# Designing a nanobody against CutA

The target is the divalent-cation tolerance protein CutA from Hyphomicrobium.

Target sequence: MSTNDKPPSRDIEEEPATPAGDVVMIYATFPDRSAALALGRELVEQGLAGCINVLPAMTSIYVWKGETETAEEAVLIAKLSRQGADRAVAHIVANHPYETPAVLVVPVVGGSSDYLNWVVGGTRP

Starting nanobody, numbered sequentially along its chain: QVQLVESGGGLVQPGGSLRLSCAASGFTISTAGMGWYRQAPGKQRELVARFFGQGNPYYADSVKGRFTISGDNAKNTVYLQMNSLKPEDTAVYYCNARVIVDTEGTVVESYWGQGTQVTVSS

A model of the two together, with the target as the first chain:
């Protein structure tokens, strides 16, 4: 089993199943893998995300100063409680290499209940 | 109130060195995202160096190996050591702070200094 999505148990309260609307994913882009990993690790260690994933390479295409440009970047995906989304976004923005970083909050509309519970339990209230 | 005051700019020959300082007040640099940017005439402001994630530095490709960002928490000051300077490094250099300003940690404000001119010319 990959440890990315199923780390050791945490102190999860014995409560009703977590509604899917209580979890979000954050999509954020970075200039390279090492920048995404460094910030992603900090999110988890500070309880701002229950889990993160880094996609080490992607191609971005955009217009800059009237020219179409292509860049190679990395993607950070963070999974966390909806309640913590604004704090996680603020942390990413404050510590991001870009002046105007792409940081998007994506709602989770469904998922396995044990996993959703685990994500919420790993995110500070 | 937040203030950032840059110093250390000047005229230097190619191959020379300068150390820029950014003295911060109104917040503690250890709790903020600190960085250096520069703007040459007619160009967009661009990142030079900044801290991210656990104090790790990030550098623009054009300055890697020549510039070093560092901080002194006791003096609440961030530095940019610039070695092996080239004419293309000529720009106004700005300190930037991104400060989380609310108790819940959800609001980021961005602050800029007035800049310090660096000119690399023979």
């Amino acid at each position: 089993m990959s440890t990315n999505d199923k780390p050791p148990s945490r102190d999860i309260e014995e409560e009703p199943a977590t509604p899917a609307g209580d979890v979000v994913m954050i999509y954020a882009t970075f200039p390279d893998r090492s920048a995404a990993l460094a910030l992603g690790r900090e999110l988890v260690e500070q309880g701002l995300a229950g889990c993160i994933n880094v996609l080490p390479a992607m191609t971005s295409i955009y217009v800059w100063k009237g020219e179409t440009e292509t860049a190679e970047e990395a993607v950070l995906i963070a999974k966390l409680s909806r309640q913590g989304a604004d704090r996680a976004v603020a942390h990413i923005v404050a510590n991001h290499p870009y002046e105007t970083p792409a940081v998007l909050v994506v709602p989770v509309v469904g998922g396995s209940s044990d996993y959703l519970n685990w994500v919420v339990g790993g995110t500070r209230p | 109130q937040v203030q950032l005051v840059e110093s250390g700019g000047g005229l230097v020959q190619p191959g020379g060195s300068l150390r820029l300082s950014c003295a911060a007040s109104g917040f503690t640099i250890s709790t903020a995202g600190m960085g250096w940017y520069r703007q040459a005439p007619g160009k967009q402001r661009e990142l030079v160096a900044r801290f991210f994630g656990q104090g790790n530095p990030y550098y623009a490709d054009s300055v890697k190996g020549r510039f070093t960002i560092s901080g002194d928490n006791a003096k609440n000051t961030v530095y940019l050591q610039m070695n092996s300077l080239k004419p293309e490094d000529t720009a106004v250099y700005y300190c930037n702070a991104r400060v989380i300003v609310d108790t819940e940690g959800t609001v980021v404000e961005s602050y800029w200094g007035q800049g310090t001119q660096v000119t690399v010319s023979s």

Every structure here is modeled, and every statement about binding is a prediction drawn from those models rather than a measurement.

## Design 1: G105K

Gly105, in the binder's CDR3, only grazes target Asp86, Arg87 and Ala90. With lysine in its place, predicted binding is essentially unchanged, and the starting design remains the running best. Lysine skims the same residues without forming a salt bridge to Asp86, so a nearby opposite charge apparently is not enough.

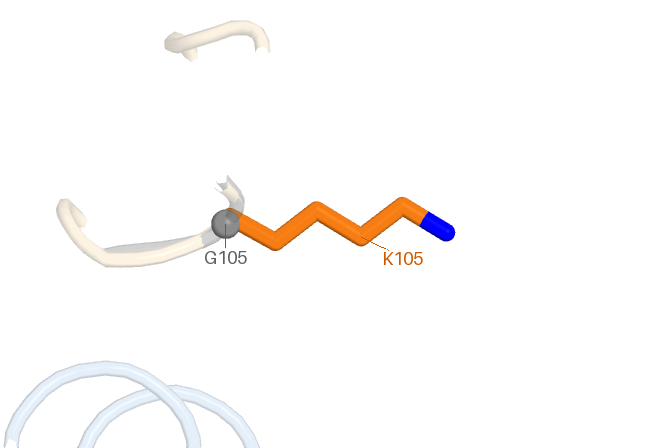
G105K has no target residue close enough to draw; in the close-ups, old side chains are gray, new ones orange and target residues blue. In every panel, a dashed line is a polar contact in that particular model; the text counts only contacts that most of the models share.

## Design 2: F52R

In CDR2, Phe52 rests against target Ala35 and Asn95. The replacement is computed to be neutral and is not kept. Arginine contacts target Ala35 and Ser34, hydrogen-bonding to the latter, but leaves Asn95. The polar gain may simply offset the lost aromatic packing.

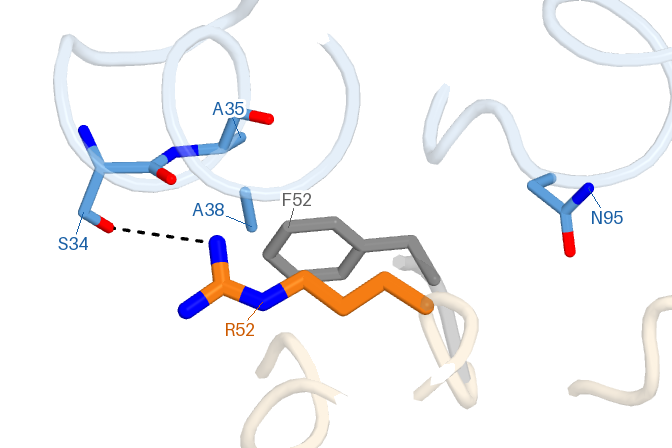
F52R with target Ser34, Ala35, Ala38 and Asn95.

## Design 3: G33L

Gly33 in CDR1 lies just within reach of target Ala94 and Asn95. The leucine variant is far less likely to bind, by the model, and glycine stays. No reliable pose emerges to explain why. Leucine's particular branched shape may fit poorly against the end of this target helix.

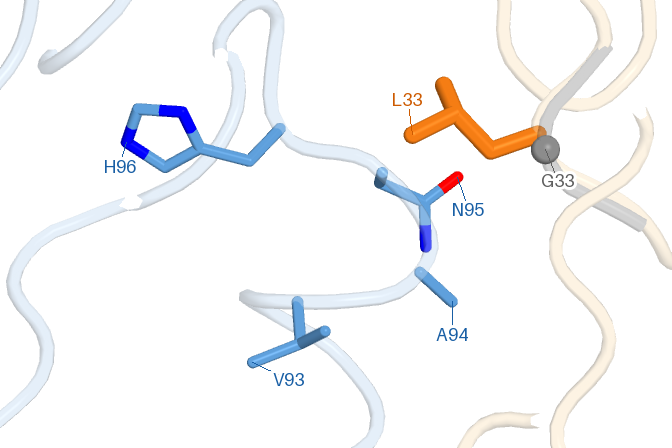
G33L laid onto the earlier pose, with target Val93, Ala94, Asn95 and His96.

## Design 4: R98F/V107G

Both replacements are in CDR3. Binder Arg98 hydrogen-bonds to the backbone of target Val93, His96 and Tyr98 and leans on Ala94, while binder Val107 only brushes target Ala90.

Predicted binding is sharply reduced, and the pair is dropped. The model cannot place the nanobody with confidence. Phenylalanine's side chain cannot donate arginine's hydrogen bonds, and glycine may loosen the loop, but this design does not separate the two effects.

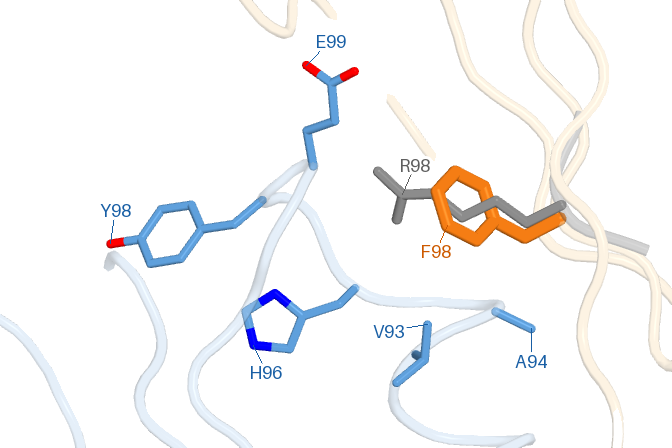
R98F with target Val93, Ala94, His96, Tyr98 and Glu99.

## Design 5: F52Y/E104T

Binder Phe52 contacts target Ala35 and Asn95, and Glu104 in CDR3 scarcely reaches target Arg87. Together the replacements leave predicted binding about the same, so neither is adopted. Tyrosine keeps both contacts and adds target Ala38, His96 and Pro97, while threonine remains peripheral. Touching more residues does not by itself improve the prediction.

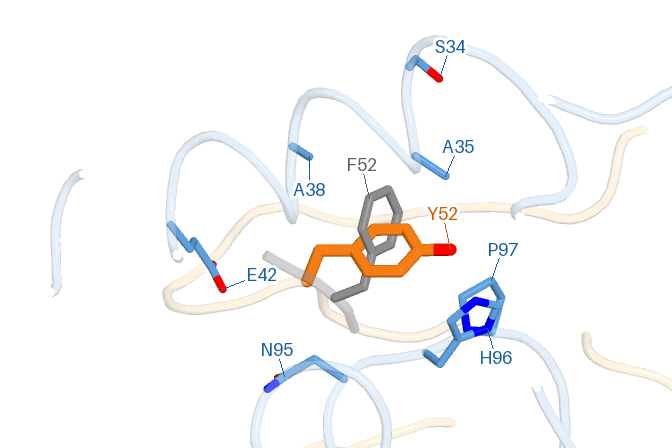
F52Y with nearby target residues, including Ala35, Ala38, Asn95, His96 and Pro97.

## Design 6: E104L

Here binder Glu104, with its glancing approach to target Arg87, is replaced alone. By the model, the variant is about as likely to bind as the start, which remains the running best. Leucine hardly engages Arg87 either, suggesting that glutamate's charge contributes little here.

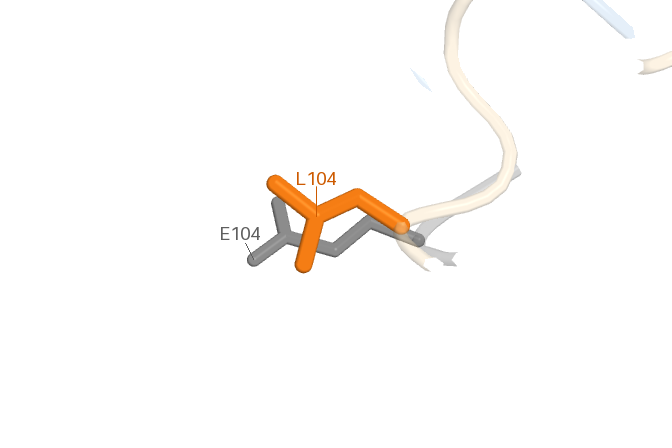
E104L, with no target residue near enough to draw.

## Design 7: Q54S/E104D

Gln54 in CDR2 makes a backbone hydrogen bond to target Glu42, and binder Glu104 sits at the margin near target Arg87. The pair is computed to be favorable and becomes the running best.

Ser54 keeps the backbone bond and Asp104 stays marginal. Elsewhere, binder Arg50 loses its packing against target Pro97, and binder Asp61 comes close to the like-charged target Asp32. These contacts do not explain the gain, and neither replacement can be credited alone.

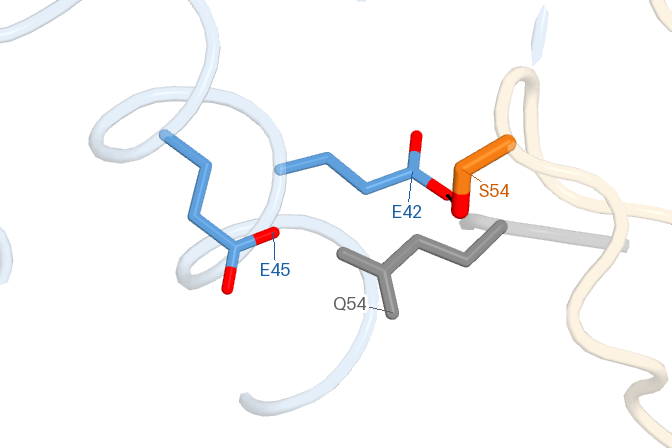
Q54S with target Glu42 and Glu45.

## Design 8: D102Y

Asp102 in CDR3 has no consistent contact with the target. Predicted binding is reduced with tyrosine, so aspartate stays. Tyrosine finds no steady partner either, although binder Ile100 now meets target Ala94. The contacts leave the loss unexplained; an indirect effect on loop shape is possible.

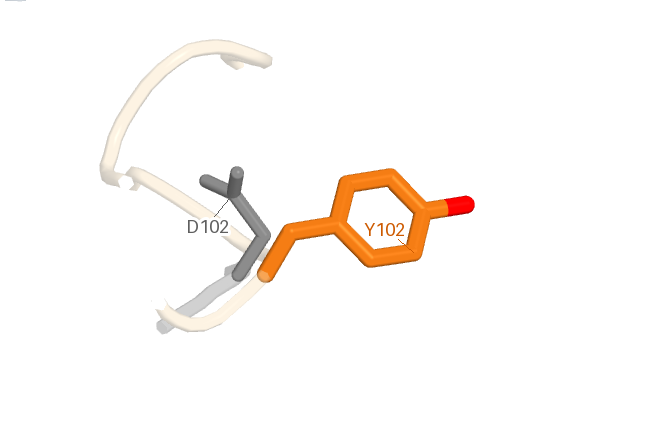
D102Y, with no target residue close enough to show.

## Design 9: V108Q

In the running best, CDR3's Val108 lies against target Ala90 and Ala94. Glutamine is computed to be unfavorable and is set aside. It contacts target Val93 instead, while binder Ile100 reaches target Ala90 and binder Phe52 loses target Asn95. The alanines, a helical turn apart, form a nonpolar patch that probably suits a compact hydrocarbon better than a polar amide.

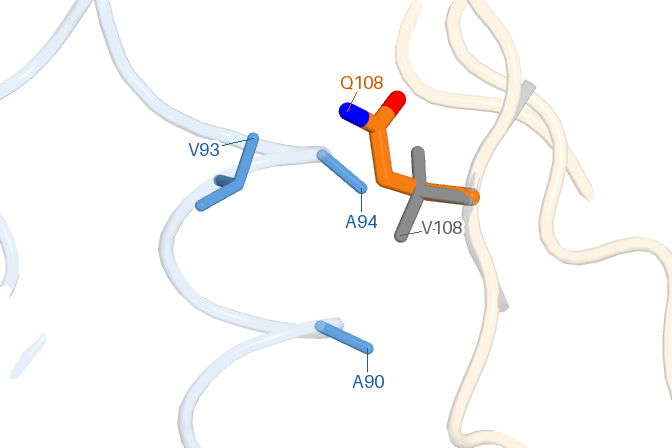
V108Q with target Ala90, Val93 and Ala94.

## Design 10: R50Y/V108E

Arg50 in CDR2 hydrogen-bonds to the backbone of target Ala94, and binder Val108 covers target Ala90 and Ala94. The model finds this variant much less likely to bind, and it is discarded. There is no dependable pose to inspect. Burying a charge against the alanines could be costly, but so could losing the arginine's bond.

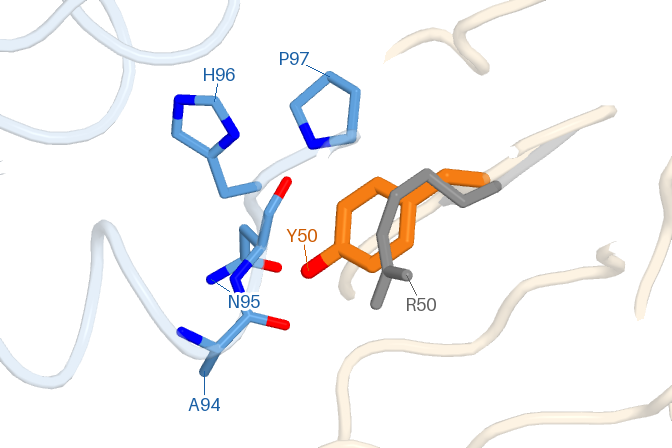
R50Y laid onto the earlier pose, with target Ala94, Asn95, His96 and Pro97.

## Design 11: R50Y

Now only binder Arg50, bonded to the backbone of target Ala94, is replaced. Predicted binding is practically unchanged, and the running best keeps arginine.

Tyrosine lies along target Asn95, His96 and Pro97, and binder Ile100 gains target Ala90 and Ala94. Target Asp32 loses both its hydrogen bond with binder Tyr58 and its closeness to binder Asp61. These changes may cancel. Since R50Y is tolerated alone, the previous loss points to V108E, either by itself or in combination.

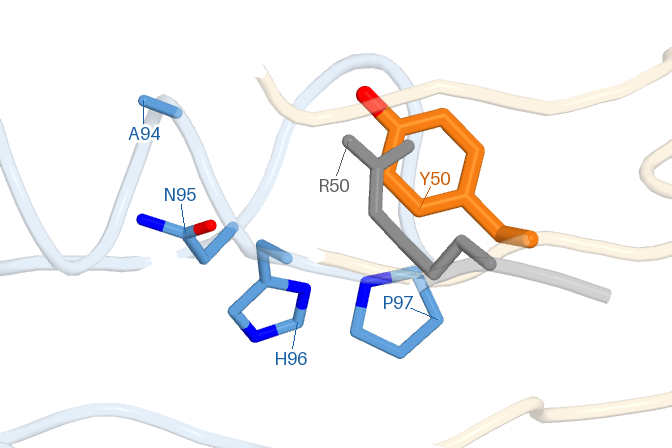
R50Y with target Ala94, Asn95, His96 and Pro97.

## Design 12: F52I

Binder Phe52 now sits against target Ala35, Ala38 and Asn95. With isoleucine, predicted binding is improved, and F52I joins Q54S/E104D in the running best.

Isoleucine keeps both alanines and exchanges Asn95 for target Leu39. A branched aliphatic side chain probably fits this nonpolar helix face more closely than phenylalanine, tyrosine or arginine, though the last two were tried in the starting design.

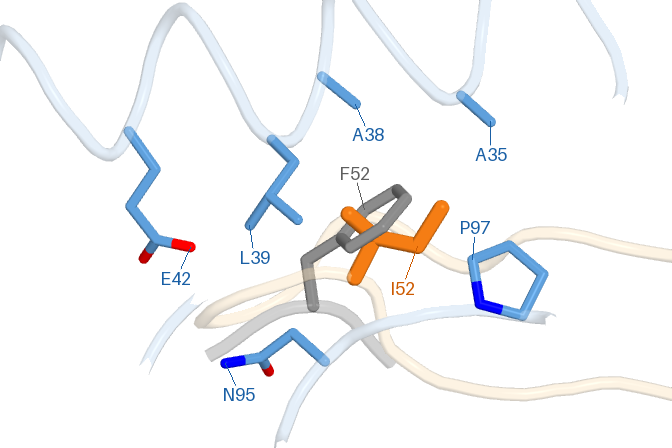
F52I with target Ala35, Ala38, Leu39, Glu42, Asn95 and Pro97.

## Design 13: G33F

Binder Gly33 still makes only faint contact with target Ala94 and Asn95. Phenylalanine makes the nanobody more likely to bind, by the model, and is carried forward.

The ring settles against target His91, Ala94 and Asn95, and binder Arg98 gains a hydrogen bond to the Ala94 backbone. In exchange, binder Ser54 loses a hydrogen bond to target Glu42, though its backbone bond remains, and binder Val108 loses contact with target Val93. Size alone seems unable to explain the earlier leucine result. A flat ring may fit where a branched chain does not, although the intervening replacements could also matter.

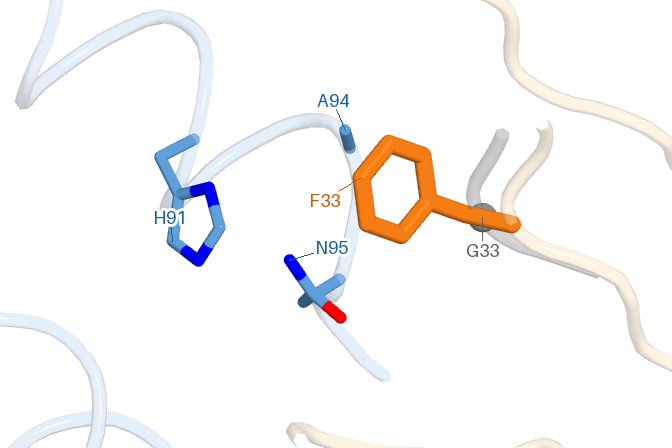
G33F with target His91, Ala94 and Asn95.

## Design 14: R98Y

Binder Arg98 now hydrogen-bonds to the backbone of target Val93, Ala94, His96 and Tyr98. Replacing it is computed to be strongly unfavorable, so it stays. The variant has no trustworthy pose. Backbone carbonyls exposed at a helix end suit arginine's positive charge and multiple donors, which probably explains why both designs with an aromatic residue here fare so poorly.

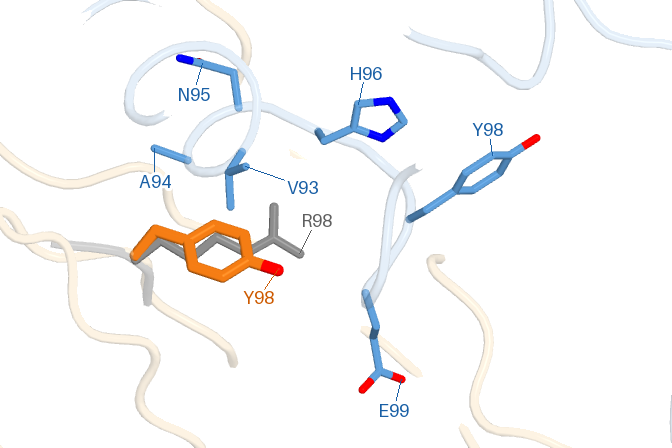
R98Y laid onto the earlier pose, with target Val93, Ala94, Asn95, His96, Tyr98 and Glu99.

## Design 15: T106Y

Thr106 in CDR3 rests on target Asp86 and Arg87. Predicted binding holds level, and the replacement is not kept. Tyrosine touches the same pair. Binder Ile100 and Val108 gain contacts with target Ala90 and Val93, respectively, which may balance the loss of binder Gly53's backbone hydrogen bond to target Glu42.

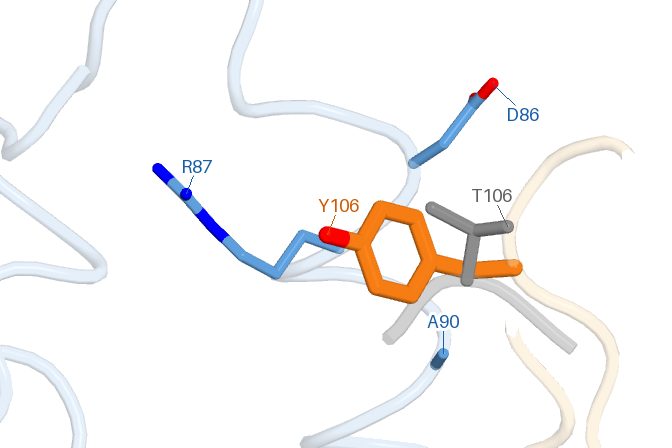
T106Y with target Asp86, Arg87 and Ala90.

## The overall best: G33F/F52I/Q54S/E104D

Design 13 is the overall best. Its predicted binding is greatly improved over the start, and its interface is modeled with confidence.

Final sequence: QVQLVESGGGLVQPGGSLRLSCAASGFTISTAFMGWYRQAPGKQRELVARFIGSGNPYYADSVKGRFTISGDNAKNTVYLQMNSLKPEDTAVYYCNARVIVDTDGTVVESYWGQGTQVTVSS

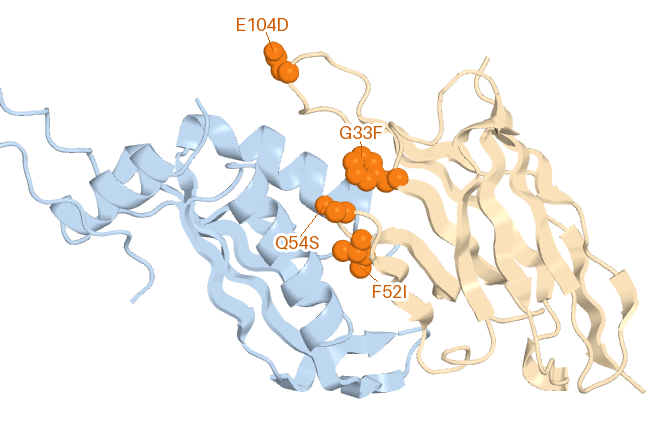
The final complex, with the target pale blue, the binder pale orange and side chains that differ from the start as orange spheres.

## What CutA wants from a binder

The predictions favor arginine at binder position 98, bonding to the target backbone from Val93 to Tyr98. Around it they favor well-fitted nonpolar side chains: phenylalanine at 33 against target His91, Ala94 and Asn95, isoleucine at 52 against target Ala35, Ala38 and Leu39, and valine at 108 against target Ala90 and Ala94. Binder Ser54 and Asp104 are supported only as a pair.

Other modeled contacts involve positions never varied. Binder Arg45 forms a salt bridge with target Glu99, binder Tyr37, Leu47 and Tyr58 gather around target Pro97, and binder Gly53 makes backbone hydrogen bonds to target Glu42 and Asn95.

The predictions argue against an aromatic residue at binder position 98, a polar or probably an acidic one at 108, leucine at 33 and tyrosine at 102. Lysine at 105 and tyrosine at 50 or 106 bring no predicted benefit. On this surface, the models appear to reward matching shape and polarity more than simply adding contacts.